Side-chain swaps in a minibinder against human RPB7

A binder at this site on RPB7, a subunit of human RNA polymerase II, has to cover two kinds of surface at once. Beta strands present aromatic and aliphatic side chains, while charged and polar groups lie beside them, both on the strands and in nearby loops. The chemical problem is to bury the greasy part without taking water from polar groups that get no partner in return.

Target sequence: MFYHISLEHEILLHPRYFGPNLLNTVKQKLFTEVEGTCTGKYGFVIAVTTIDNIGAGVIQPGRGFVLYPVKYKAIVFRPFKGEVVDAVVTQVNKVGLFTEIGPMSCFISRHSIPSEMEFDPNSNPPCYKTMDEDIVIQQDDEIRLKIVGTRVDKNDIFAIGSLMDDYLGLVS

Starting binder, 68 residues: SNRPKSARELALEARDAELRAQLDVLLQQKEALKGKGDEARKEAIAQKIFAIMAKLKAVMRGLAIVRQ

The binder meets the site with two helices. Helix 1 lies along target F98, F107 and the loops carrying V95, R110 and H111, and helix 2 covers the strands around target F158 and I160. Each variant is made from the best design so far, called the reference, and compared with it. All structures and outcomes here are predictions, with no experimental measurements behind them.

F50Y adds a hydroxyl to a helix 2 ring that nestles among target G149, T150, R151, F158, A159 and I160. The variant ranks far worse. No reliable pose emerges, so the tyrosine's contacts cannot be read, but a polar tip may be hard to accommodate in this close-fitting spot.

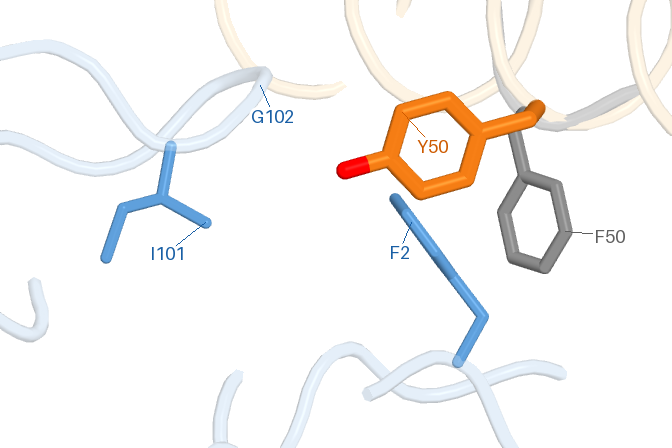
F50Y near target F2, I101 and G102, with the old binder laid onto the new pose, the old side chain gray, the new one orange and target residues blue. Throughout, dashed lines are the polar contacts of just the one model drawn; some don't hold up in repeat predictions, and the text doesn't count them.

K57Y replaces a helix 2 lysine that forms a salt bridge with target D156 and leans on F158. The ranking hardly moves. The binder takes a different pose, in which the tyrosine hydrogen-bonds to target D156 and meets target F44, I46, F77, P103 and M104, so the tie says little about tyrosine in the original arrangement. The lysine stays.

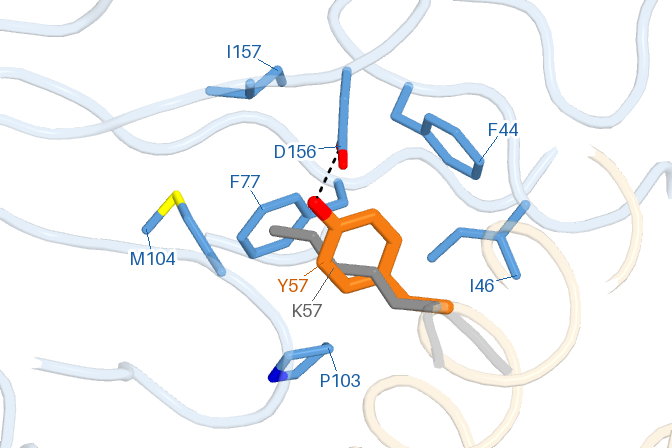
K57Y, with the old binder laid onto the new pose, near target F44, I46, F77, P103, M104 and D156.

On helix 1, R20I exchanges an arginine that hydrogen-bonds to target Q91 and rests against F98. The modelled interface improves greatly, and this variant becomes the reference. The isoleucine touches target N93, V95 and F98, while binder D24 gains a salt bridge to target K94 and binder M60 reaches target Q91. A compact hydrophobic group probably suits this patch better than a long cation near the target's lysine.

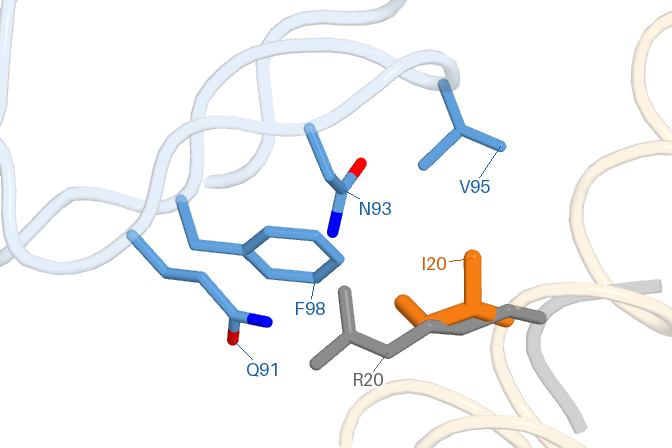
R20I with target Q91, N93, V95 and F98.

D24E lengthens a helix 1 acid that pairs with target K94 and R110 and touches V95. The variant is level by the score and is set aside. Glutamate keeps target K94 and V95 but not the R110 bridge, and binder L23, L27 and M53 lose some packing, apparently at little net cost.

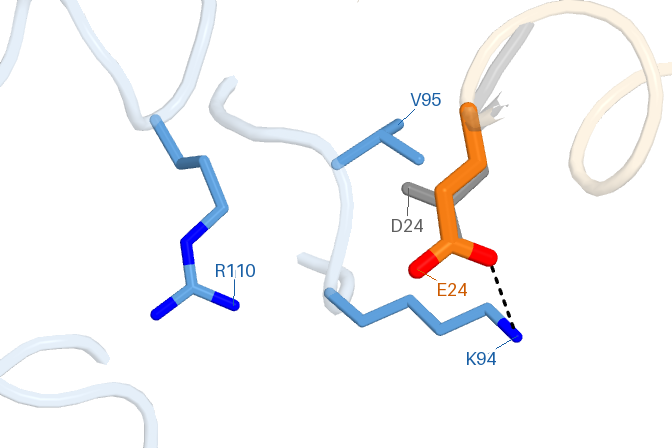
D24E with target K94, V95 and R110.

K57Q puts a neutral amide in place of the lysine that engages target D156 and F158. The result is inferior by the score. Glutamine stays on target F158 and hydrogen-bonds to S105, but the salt bridge is gone. Binder L23 also loses target V95 and F98, and binder Q47 its bond to target R151. Since uncharged tyrosine ties here, albeit in another pose, these wider losses may matter as well as the charge.

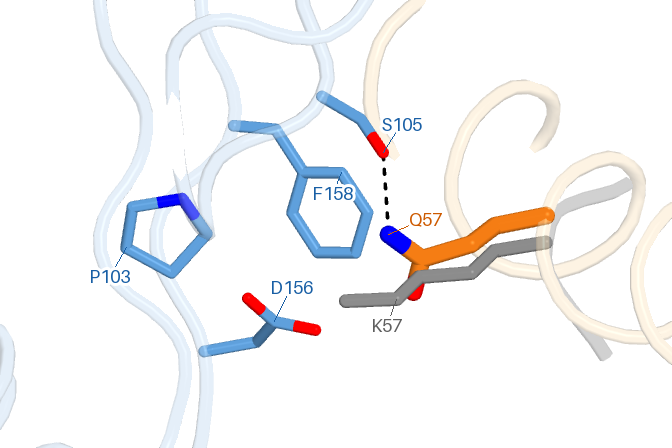
K57Q with target P103, S105, D156 and F158.

I20L, D24E and L27V change helix 1 together. Beforehand, the isoleucine touches target N93, V95 and F98, the aspartate bridges to K94 and R110, and the leucine lies on V95, F107 and S109. The modelled interface improves slightly, and all three swaps enter the reference. Binder L20 now touches only target F98, binder E24 keeps target K94 and V95, and binder V27 sits against target F107, S109 and H111. Helix 2 picks up packing with target I160 and G149 but loses its R151 hydrogen bond and Q91 contact. The smaller valine may let the helices settle differently, though this variant cannot apportion the credit.

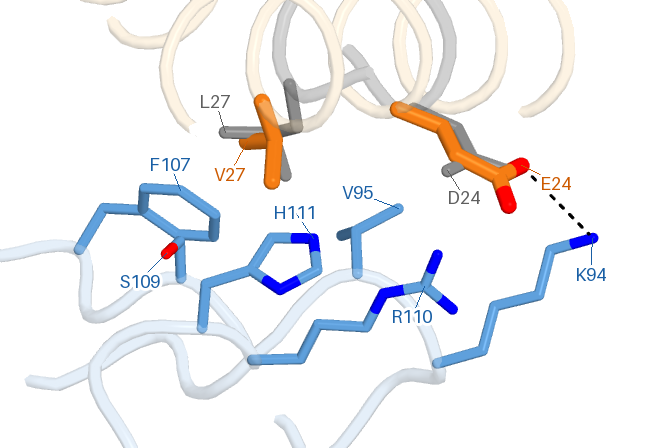
L27V and D24E with target K94, V95, F107, S109, R110 and H111.

I49L moves the branch point of a helix 2 side chain that rests on target I160. The modelled interface deteriorates sharply. Leucine still touches target I160, and binder Q28 even gains a hydrogen bond to target H111, so the contacts do not explain the drop.

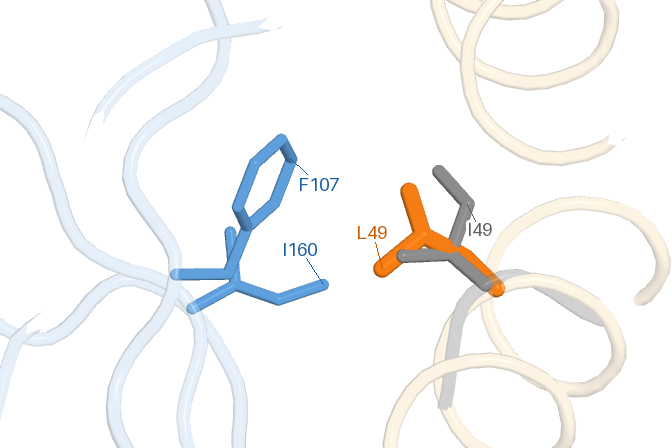
I49L with target F107 and I160.

E24S, F50Y and A51I alter the acid on target K94 and V95, the ring seated between target G149 to R151 and F158 to I160, and a helix 2 alanine that grazes target R151. Together they rank worse. Serine makes only marginal contact, and isoleucine engages no more than alanine does. The tyrosine stays in the site this time, hydrogen-bonding to the backbone of target G149 and T150. Its poor showing alone makes it a suspect, but the other swaps may contribute.

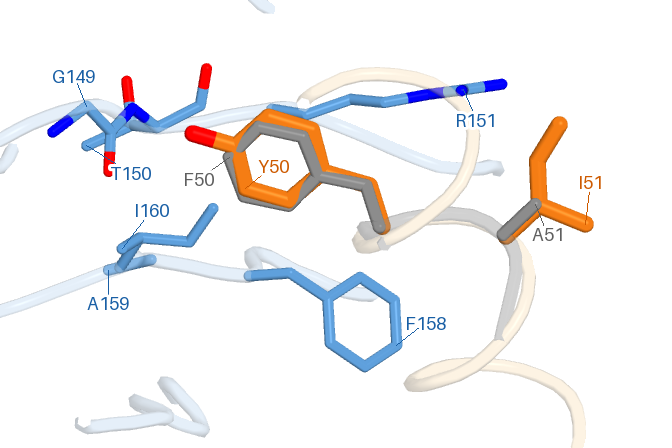
F50Y and A51I with target G149, T150, R151, F158, A159 and I160.

Another variant combines Q28Y, E31S and M53L. On helix 1, the glutamine skims target R110 and H111 and the glutamate lies against H111; on helix 2, the methionine spans target S105, C106, F107 and F158. The score is essentially unchanged, and the reference stands. Tyrosine only brushes target H111, serine remains against it, and leucine retains just target F107. Binder Q47 regains its bond to target R151, so gains and losses may be cancelling.

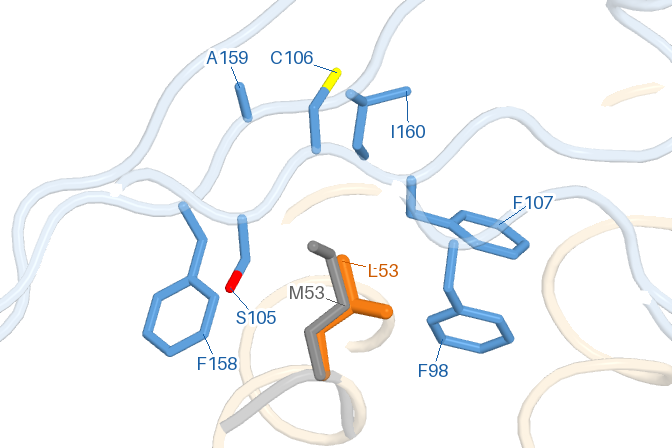
M53L with target residues including S105, C106, F107 and F158.

L23M, Q28W and K57Y replace the helix 1 leucine on target F98 and F107, the glutamine near target R110 and H111, and the lysine on target D156 and F158. This set ranks alongside the reference and is not kept. Methionine meets target V95 and F107, and tryptophan lies on H111. Tyrosine turns to target F98, E100 and S105, with hydrogen bonds to the backbone of T99 and C106. Packing lost at binder V27, I49 and F50 may offset these additions.

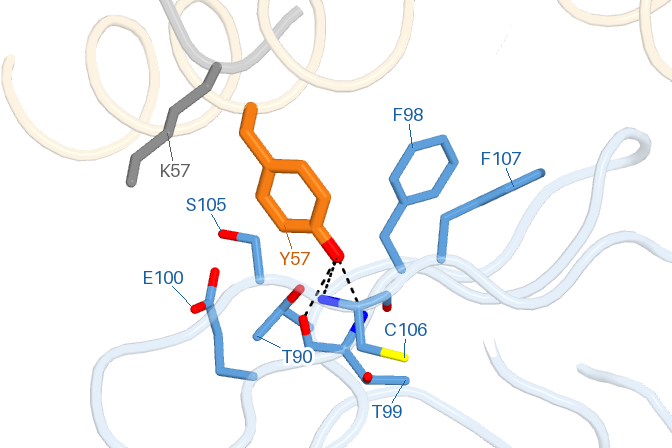
K57Y with target residues including F98, T99, E100, S105 and C106.

Q47H changes a helix 2 residue whose link to target R151, when present, is a backbone hydrogen bond. The modelled interface holds steady, and glutamine is retained. Histidine makes the same bond, which suggests that the contact depends little on which of the two side chains is there.

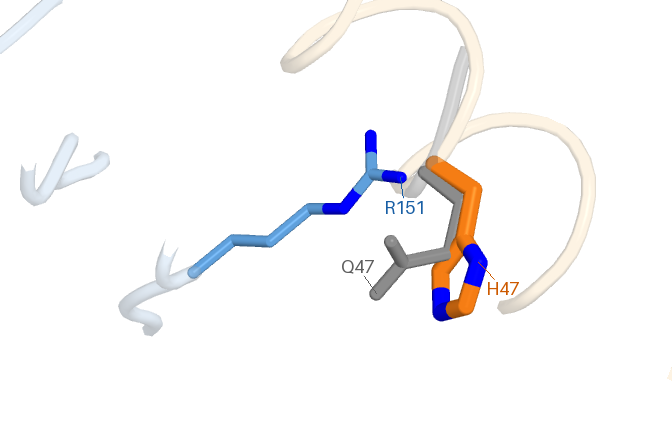
Q47H with target R151.

V27L restores the starting residue where valine touches target F107, S109 and H111. It is inferior by the score. Leucine keeps target F107 and S109 but not H111, and binder L23, I49 and F50 lose contact with target F98, I160 and G149, respectively. This single swap supports valine in the present background, perhaps because extra bulk props the binder away from the strands.

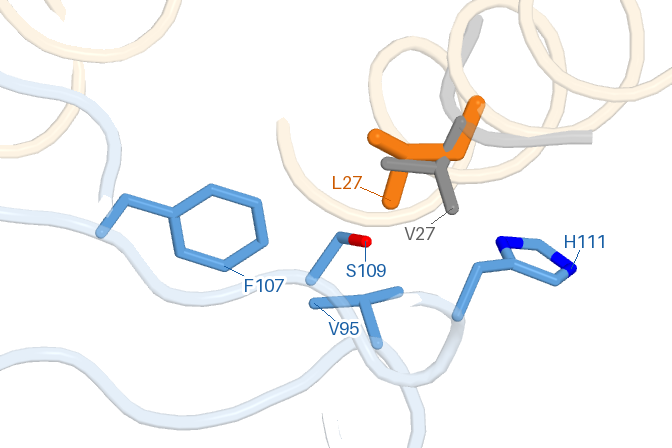
V27L with target V95, F107, S109 and H111.

E31T places a short, branched alcohol where glutamate lies against target H111. The variant ranks worse. Threonine still touches the histidine, so lost contact is not the evident cause. An acid may be useful near target H111 and R110, although the earlier combination containing serine manages without it.

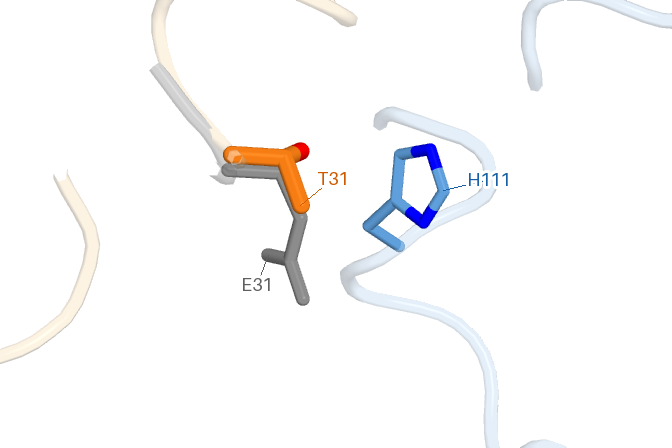
E31T with target H111.

E31L swaps the same glutamate on target H111 for a pure hydrocarbon. Here the modelled interface deteriorates greatly. Leucine also reaches the histidine, while binder I49 gains target F107 and binder F50 loses target G149. Taken with serine and threonine, the result suggests that this position grows less favorable as its side chain becomes greasier.

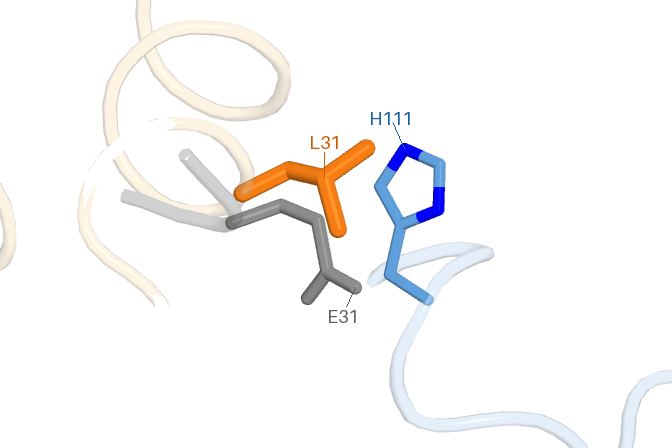
E31L with target H111.

With E24Y, an aromatic ring replaces the acid that pairs with target K94 and touches V95. The variant is neither superior nor inferior by the score, so glutamate stays. Tyrosine keeps only target V95, while binder Q28 and Q47 gain hydrogen bonds to target H111 and R151. The salt bridge seems dispensable, at least when other contacts form.

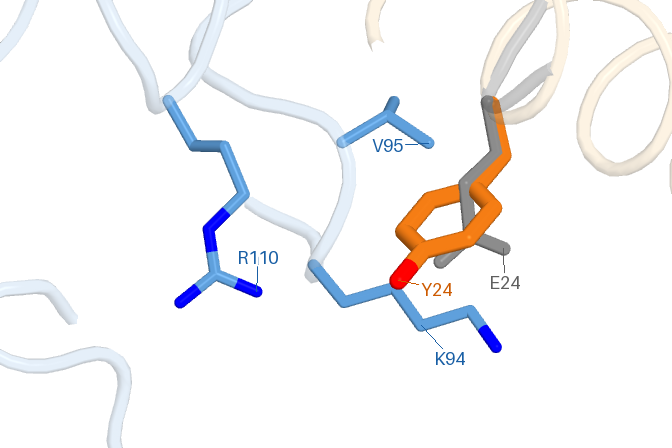
E24Y with target K94, V95 and R110.

A46E extends a helix 2 alanine that scarcely reaches target I160. The ranking is much the same, and the swap is not carried forward. Glutamate now lies against target I160, but binder I49 loses that contact and binder F50 loses target G149, which looks like a trade without net benefit.

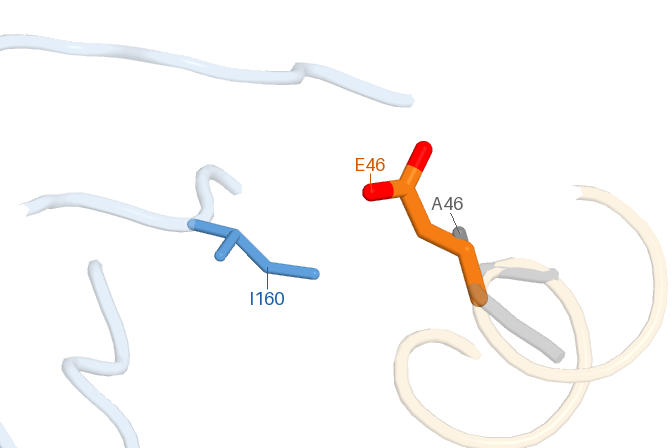
A46E with target I160.

L23G, V27L and Q28D act on the leucine covering target F98 and F107, the valine on target F107, S109 and H111, and the glutamine at the fringe of target R110 and H111. The combination is far inferior by the score. Its placement is too uncertain for contacts to be assigned. Glycine removes hydrophobic packing and tends to loosen helices, and V27L is already unfavorable alone, so the aspartate cannot be judged from this variant.

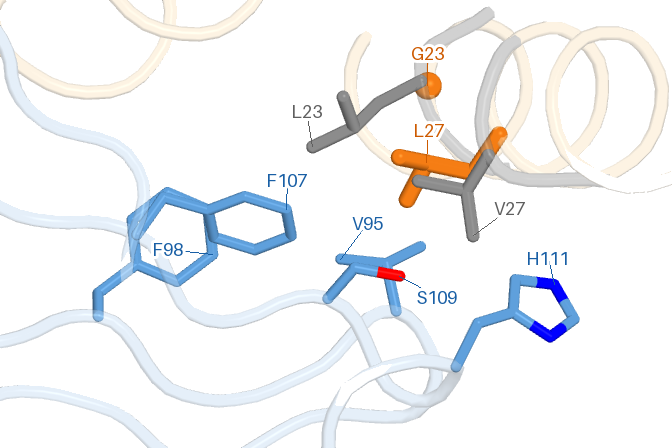
V27L and L23G with target V95, F98, F107, S109 and H111.

L23W puts a large indole in place of the leucine on target F98 and F107. It ranks far worse, again without a dependable pose. A plausible reading is that the space over the two target rings fits a medium side chain such as leucine or methionine, with glycine too small and tryptophan too large.

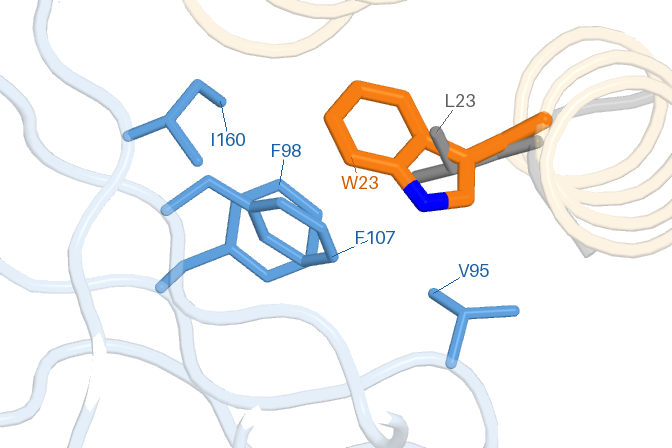
L23W with target V95, F98, F107 and I160.

Q28D, on its own, substitutes a short acid for the glutamine that lightly brushes target R110 and H111. The variant is slightly superior by the score and becomes the reference. Aspartate forms a salt bridge with target R110 and a hydrogen bond to H111, and binder E24 now pairs with target R110 too. Negative charge probably complements this loop, whereas the combinations with aromatic residues here bring no net gain.

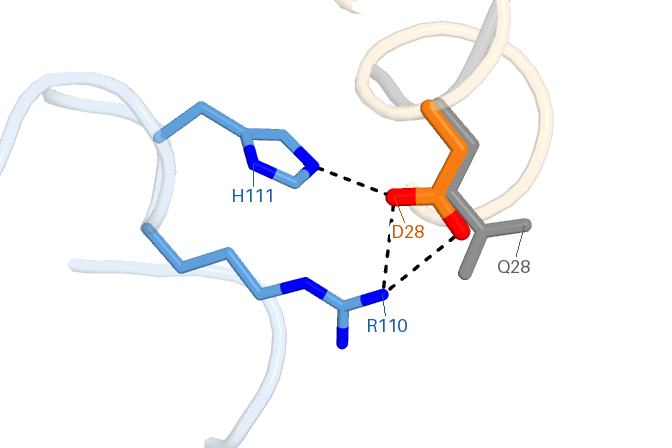
Q28D with target R110 and H111.

This variant is the best overall. It differs from the start by R20L, D24E, L27V and Q28D, ranks far better than the start, and has a confidently predicted interface.

Final binder: SNRPKSARELALEARDAELLAQLEVLVDQKEALKGKGDEARKEAIAQKIFAIMAKLKAVMRGLAIVRQ

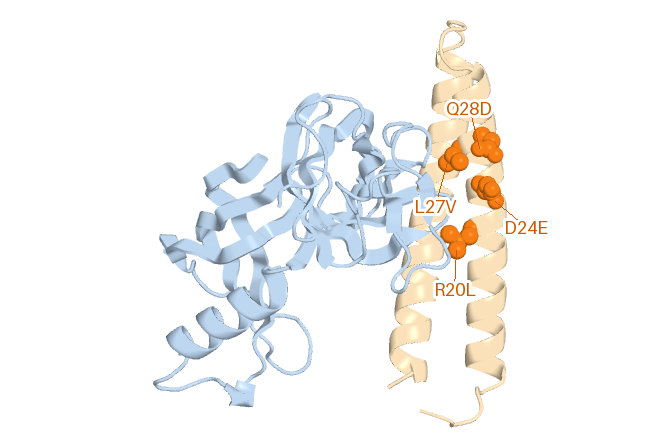
The whole final complex, with the target pale blue, the binder pale orange and the side chains that differ from the start as orange spheres.

For this target, the predictions favor closely fitted hydrophobic side chains over the strands. On binder helix 1, that means leucine or isoleucine instead of arginine at 20 against target F98, a medium residue such as leucine at 23, and valine instead of leucine at 27 against target F107. On helix 2, it means isoleucine at 49 against target I160 and phenylalanine at 50 beside target R151 and F158. Binder M53, A54 and L56 complete the patch, though none is varied alone.

Around that patch, the predictions favor complementary charge: aspartate at binder 28 for target R110 and H111, glutamate at 31 beside target H111, and lysine over glutamine at 57 for target D156. An acid at binder 24 pairs with target K94 and R110, but that position tolerates change, as do 46 and 47, and tyrosine can stand in at 57. The binder residues to avoid are tyrosine at 50, leucine at 49, tryptophan and probably glycine at 23, and threonine or especially leucine at 31.